Biochemist: An aspartate beside a tryptophan marks this largely helical site on the Immunity protein 30 domain-containing protein from Bacillota.

The target sequence is: MNIKDEIKKLQQNRLLKNEDEVINFEETIGNLLSLKDAKLIKDLCSGFDDSTNNHEVMFGLIHAIEEFEGEEGLLEMAKAIPDMLPHATDWAIILHYRILNDEPSRKLYAQVLNKVNLKAKSTIVMLLKKIKAEDPTRFETFVDQVLSSTK

The starting nanobody, numbered sequentially rather than by an antibody scheme, is: EVQLLESGGGEVQPGGSLRLSCAASGFTLRYAAMSWYRQAPGKQREWVSTIAFLGYTKYAESVKGRFTISRDNAKNTLYLQMSSLRAEDTAVYYCATAIGNEPFRSEDEVDYWGQGTLVTVKP

Co-folded model of the target and the binder:
Amino acid sequence: MNIKDEIKKLQQNRLLKNEDEVINFEETIGNLLSLKDAKLIKDLCSGFDDSTNNHEVMFGLIHAIEEFEGEEGLLEMAKAIPDMLPHATDWAIILHYRILNDEPSRKLYAQVLNKVNLKAKSTIVMLLKKIKAEDPTRFETFVDQVLSSTK
Amino acid sequence: EVQLLESGGGEVQPGGSLRLSCAASGFTLRYAAMSWYRQAPGKQREWVSTIAFLGYTKYAESVKGRFTISRDNAKNTLYLQMSSLRAEDTAVYYCATAIGNEPFRSEDEVDYWGQGTLVTVKP
């Protein structure tokens, strides 16, 4: 398996315009997951695109990334966030909703934000503040929990 | 406070139409999956339809082709257009939401419920 070719195939099919693109996209996710390498999370994140209606397949990609449990999985996902904007901003927000909805992930994510570079940290802080501002009743406390533990 | 408030229920003749609304407050619909459920007298609540963010929809077989789910994110409102109504569609209809999750058909995944609106299809 050529990893670079699989990543290109993922990116080329991410609009999920027809059944062949869906089949190719899902096969590539499976092939990349089989390597069990959390460093490939950044490449998996390159599969997101706001321009597709096939949300079930995009949630399949979310679940693939979430198979990498714990701080390592969240850290590698956080490193990928700047490269998802602006073409996958909606999916970056959904990834963060899922982190905010899960108390163990909120605790780990504060630690993760202290370990990523300044570009990733500032990007994620901006997204979290946007989420808080748009939905304070649901998310203000959760966003504050993550940000209060971040330097 | 998060609230879901259904309206638009009422009495209708067989073959008639109704449009249900669910006004949401205290959260943004844009990233929510929204569903309609219904409960007939003496029966368990059952899933009717779901709309995910960005417009993906699913329907129970019993309503497919007759009901259309939609939403207006600017108004924070979910709709159910019901057509070709039958006596078996008589029920209290509930709006439900799950935030940040994929489309759902299980009550276990619901974050918030509305209070319901009664639809009666006359015999």

Structural biologist: That aspartate is D90. All structures and outcomes here are computed, so they are plausible but unconfirmed by experiment. Changes are always in the binder, and the partners they touch are the target's.

Biochemist: In CDR1, T28 hydrogen-bonds to E134 and D135; in CDR2, L54 rests on H55. In CDR3, I99 lies against Y97, R138 and F139, and Y112 hydrogen-bonds to R138. Is T28K/L54N/I99P/Y112W a gain, a loss or neutral?

Structural biologist: A predicted loss, with no reliable placement on the target. Proline may disrupt the backbone hydrogen bond from I99 to target N101, though the other changes could contribute.

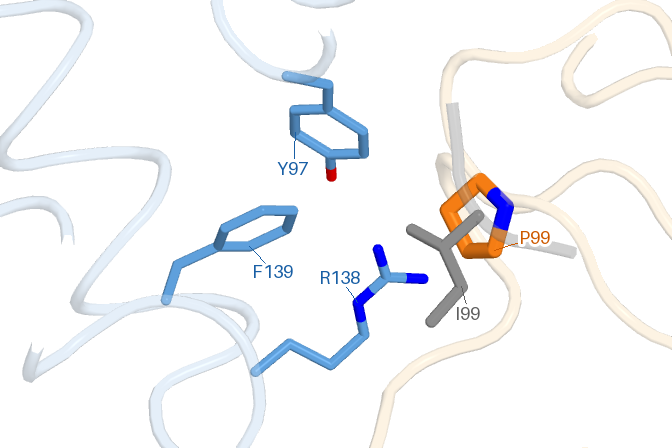
I99P near target Y97, R138 and F139, with the old side chain gray, the new one orange and target residues blue. Here and below, any dashes link polar atoms that lie close in one sampled model; the text goes by what most predictions agree on, which may be fewer bonds.

Biochemist: F27 grazes D135, Y56 lies against E56, and D111 forms a salt bridge with R138. Is F27N/Y56T/D111Y predicted to bind more strongly?

Structural biologist: No, more weakly, and its position is uncertain. Losing the rings or the charge opposite R138 could be responsible.

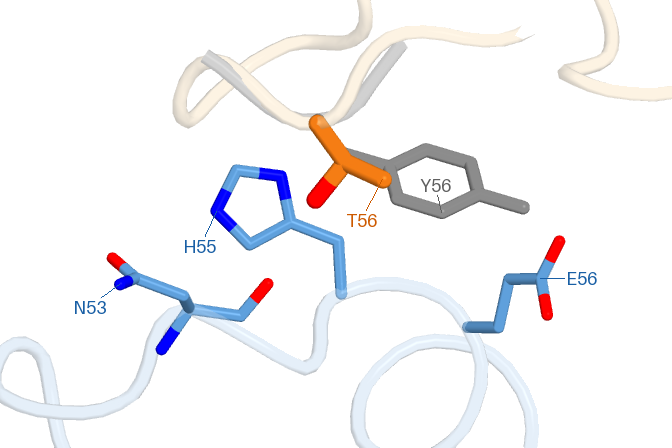
Y56T, overlaid on the earlier design's pose, near target N53, H55 and E56.

Biochemist: Y31 hydrogen-bonds to D90 and covers I93, I94 and Y97; F53 meets H55, F59, W91 and I94. G26 brushes T137 and R138, and the G100 backbone bonds to R98. Should I prioritize G26E/Y31I/F53V/G100W?

Structural biologist: No, predicted binding falls. No clear arrangement emerges, but smaller, branched side chains may cover this hydrophobic patch poorly.

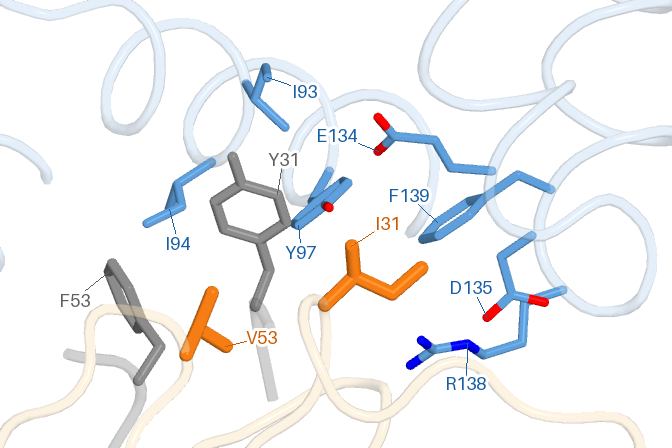
Y31I/F53V with target I93, I94, Y97 and F139.

Biochemist: Binder N101 hydrogen-bonds to R98. Does Y31R/F53H/N101I/D111E, which also alters those aromatics and the partner of R138, weaken or strengthen binding?

Structural biologist: It weakens predicted binding, leaving the contacts unresolved. More polar side chains at 31 and 53 plausibly suit the surface around I94 less well.

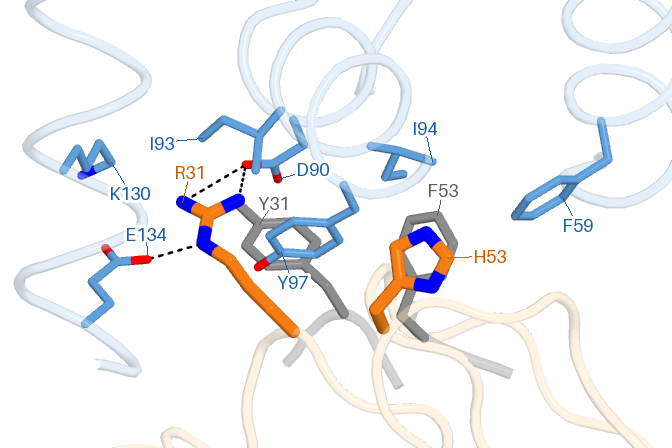
Y31R/F53H with target F59, D90, I94 and Y97.

Biochemist: K58 forms a salt bridge with E56, while I99 and Y112 meet R138. Might K58Y/I99H/Y112Q bind more poorly?

Structural biologist: Yes, poorer binding is expected, so the start remains the running best. Without a dependable structure, I can only suspect the lost charge pair and a polar ring at 99.

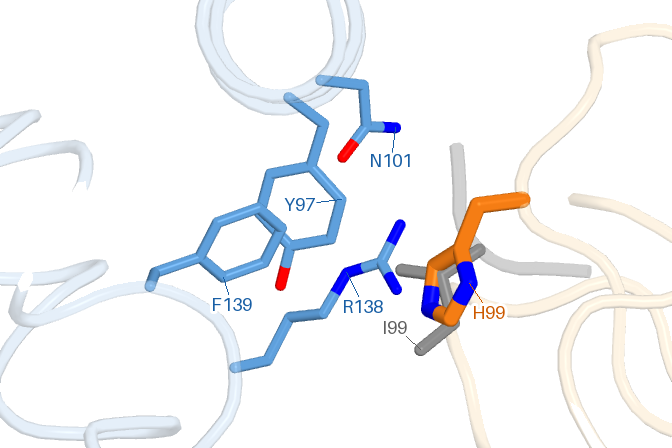
I99H, overlaid on the earlier design's pose, near target Y97, N101, R138 and F139.

Biochemist: R30 forms a salt bridge with D90, and L54 and Y56 rest on H55 and E56. How would you label R30K/L54K/Y56G?

Structural biologist: A predicted gain, making this candidate the running best. K54 lies against D50, hydrogen-bonds to its backbone and forms a salt bridge with D90. K30 has no lasting partner, and G56 only skims N53 and H55. T28 trades hydrogen bonding to E134 and D135 for packing on D135. Lysine reaching these acidic residues probably outweighs the losses, although it is never tested alone.

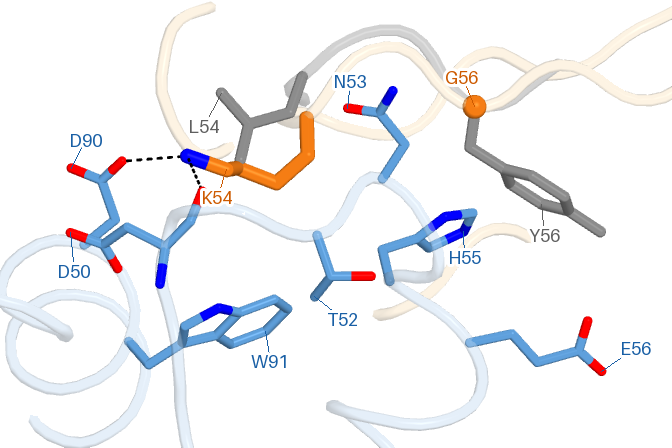
L54K/Y56G near target D50, H55, E56 and D90.

Biochemist: From there, T28 touches D135, Y31 spans D90 to Y97, and I99 meets Y97 and R138. Is T28Q/Y31L/I99L predicted to bind more tightly?

Structural biologist: No, it looks weaker in the model. Q28 touches E134 and bonds through its backbone to D135, and K54 adds a backbone bond to H55. But L31 loses I94 and the D90 hydrogen bond, L99 loses Y97, and F53 leaves D90. Leucine seems to preserve hydrophobicity without preserving fit.

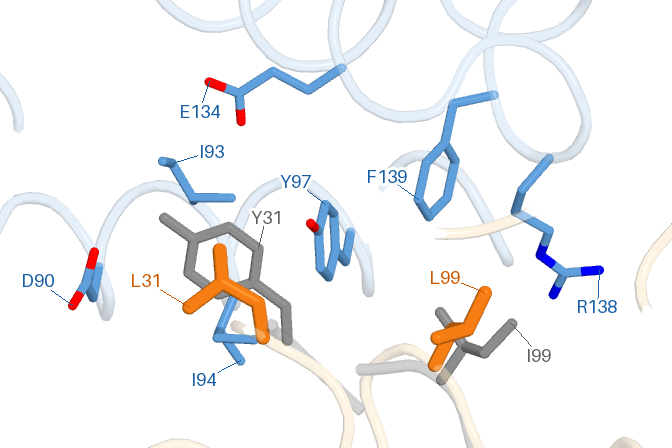
Y31L/I99L near target D90, I94, Y97 and R138.

Biochemist: In CDR3, E102 rests on F59 and hydrogen-bonds to H63, and D111 pairs with R138. T28 sits on D135. Is T28Y/E102W/D111E worth prioritizing?

Structural biologist: No, computed binding drops. Y28 covers E134 and D135, and E111 keeps the salt bridge. W102 spreads over H55, E56 and F59 but gives up the H63 bond, which extra bulk may not repay.

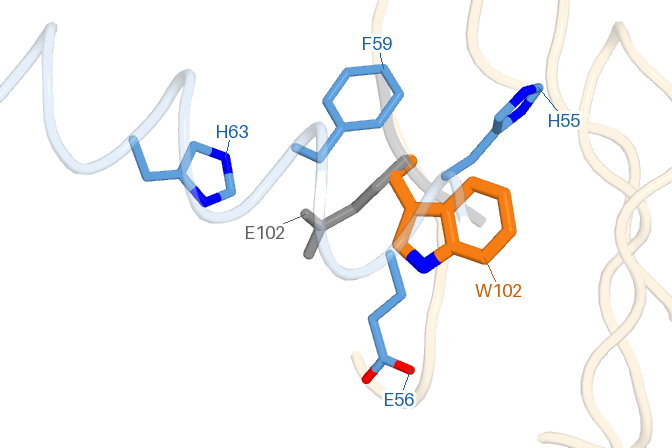
E102W near target H55, E56, F59 and H63.

Biochemist: G26 skims T137 and R138, Y31 bonds to D90, and G100 to R98. Does G26N/Y31I/G100E strengthen or weaken binding?

Structural biologist: It weakens it greatly in the prediction, with no trustworthy geometry. Isoleucine lacks tyrosine's ring and hydroxyl, and glutamate may fit badly where glycine approaches the helix.

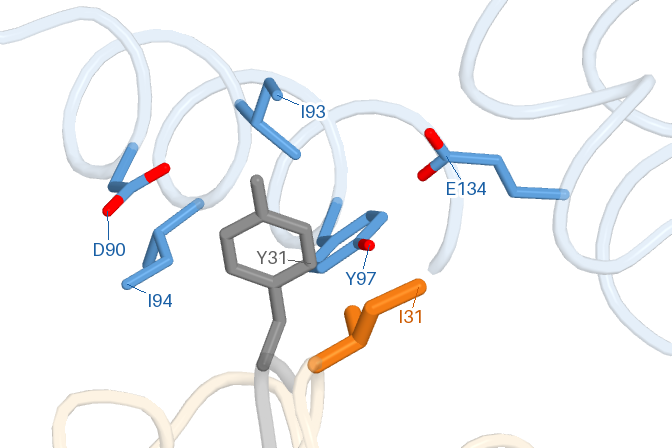
Y31I near target D90, I93, I94 and Y97.

Biochemist: Y31H/G100L/D111T/Y112F alters the same partners of D90 and R98, plus those bonding to R138. Would you expect poorer binding?

Structural biologist: Yes, far poorer binding is expected. The new contacts are unclear, but threonine lacks the charge and phenylalanine the hydroxyl that suit R138, perhaps compounding the changes at 31 and 100.

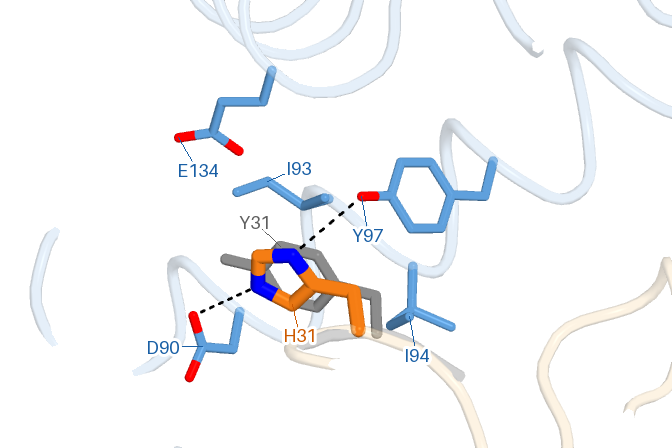
Y31H near target D90, I93, I94 and Y97.

Biochemist: G56 hardly reaches N53 and H55, G100 bonds to R98, and P103 rests on H55. Is G56Y/G100A/P103K a gain, a loss or neutral?

Structural biologist: A modelled loss. Y56 meets N53, A100 touches Y97 while keeping its R98 bond, and K54 adds packing on D90. However, K103 finds no stable partner, and I99 loses its backbone bond to target N101. A shift in CDR3 may be the cost.

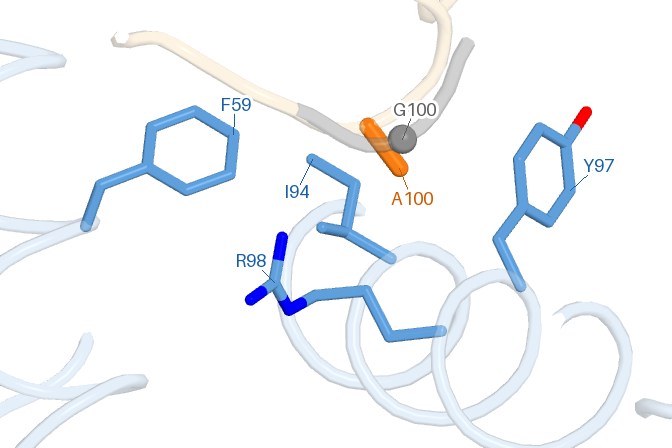
G100A near target F59, I94, Y97 and R98.

Biochemist: F53 lies against D90, W91 and I94, while binder N101, E102 and Y112 hydrogen-bond to R98, H63 and R138 respectively. Is F53S/N101S/E102L/Y112V predicted to bind more strongly?

Structural biologist: No, much more weakly, and the model cannot settle its placement. Serine probably leaves the W91 patch uncovered, while leucine and valine side chains cannot hydrogen-bond.

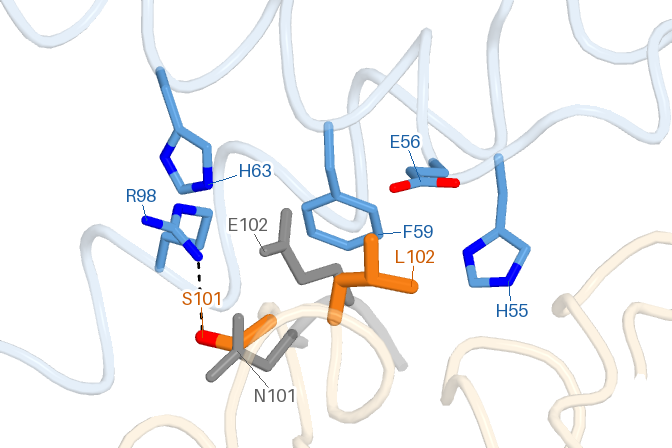
N101S/E102L near target F59, H63 and R98.

Biochemist: I99 touches Y97 and R138, P103 touches H55, and Y112 bonds to R138. Should I put I99L/P103V/Y112V high on my list?

Structural biologist: No, predicted binding falls sharply, with no convincing complex. Replacing proline may loosen CDR3 just as its hold on R138 is disturbed.

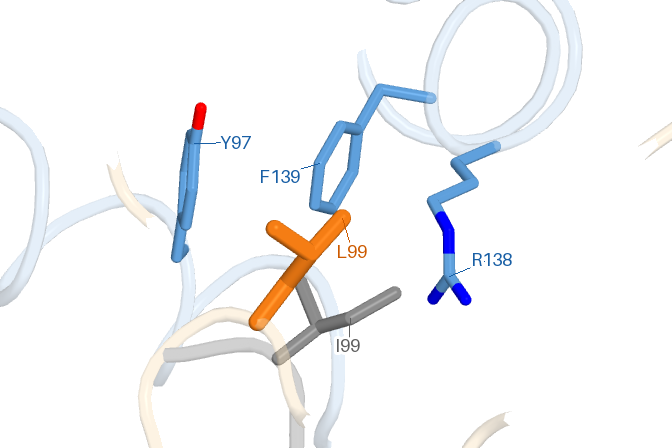
I99L near target Y97, R138 and F139.

Biochemist: G26S/T28V/I99L/P103L alters the light contact with T137 and the packing on D135, Y97, R138 and H55. Which way does binding move?

Structural biologist: It is predicted to weaken greatly, and there are no dependable contacts to explain why. Every candidate changing I99 or P103 has fared worse, though always alongside other changes.

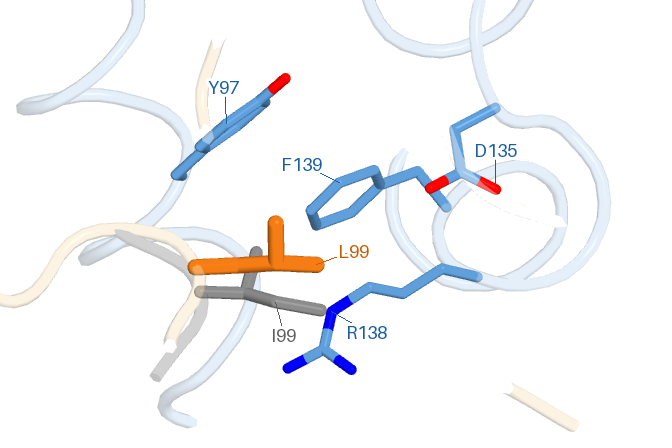
I99L near target Y97, D135, R138 and F139.

Biochemist: T28 rests on D135, G56 grazes N53 and H55, and neither K30 nor F104 has a consistent partner. Might T28Y/K30R/G56Y/F104Y bind more poorly?

Structural biologist: No, it is expected to bind far better and becomes the running best. Y28 covers E134 and D135, with a backbone bond to D135. R30 regains its D90 salt bridge, and K54 adds contact with W91. Y56 lies on H55 and E56 and hydrogen-bonds to E56, which Y104 also touches. Arginine's reach and tyrosine's broad, polar-tipped ring plausibly suit these acidic patches. T28Y and G56Y also occur in losing candidates, so the credit belongs to the combination.

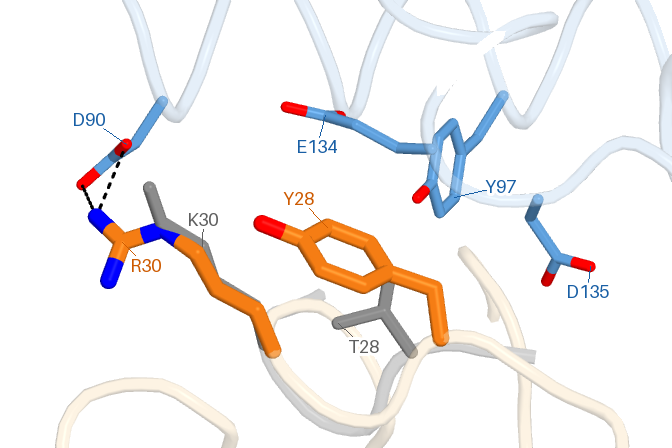
T28Y/K30R near target D90, Y97, E134 and D135.

Biochemist: Which design is best overall?

Structural biologist: That one, which differs from the start by T28Y/L54K/F104Y and ranks far above it, with a moderately confident predicted interface: EVQLLESGGGEVQPGGSLRLSCAASGFYLRYAAMSWYRQAPGKQREWVSTIAFKGYTKYAESVKGRFTISRDNAKNTLYLQMSSLRAEDTAVYYCATAIGNEPYRSEDEVDYWGQGTLVTVKP

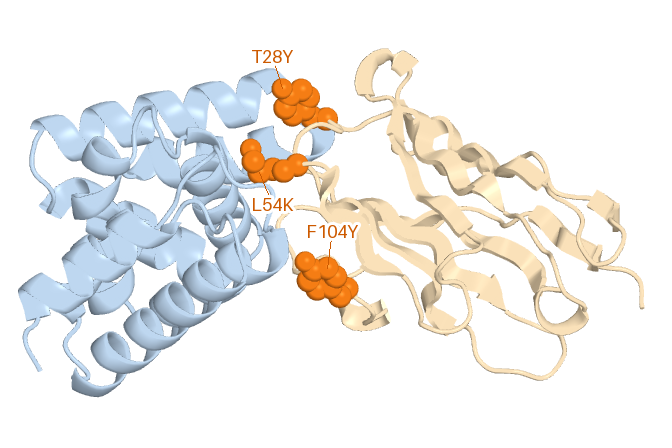
The whole complex, with the target pale blue, the binder pale orange and T28Y/L54K/F104Y as orange spheres.

Biochemist: What does this target want from a binder?

Structural biologist: The predictions favor aromatic Y31 and F53 over the hydrophobic surface around I94, with positive R30 and K54 beside D90. They favor tyrosines at 28, 56 and 104 against the acidic edges, and K58 opposite E56. In CDR3, they favor branched I99 against Y97, glycine at 100 beside R98, proline at 103, E102 bonding to H63, and D111 and Y112 holding R138. They disfavor combinations that replace the central aromatics, reshape that loop or remove its polar partners for H63 and R138.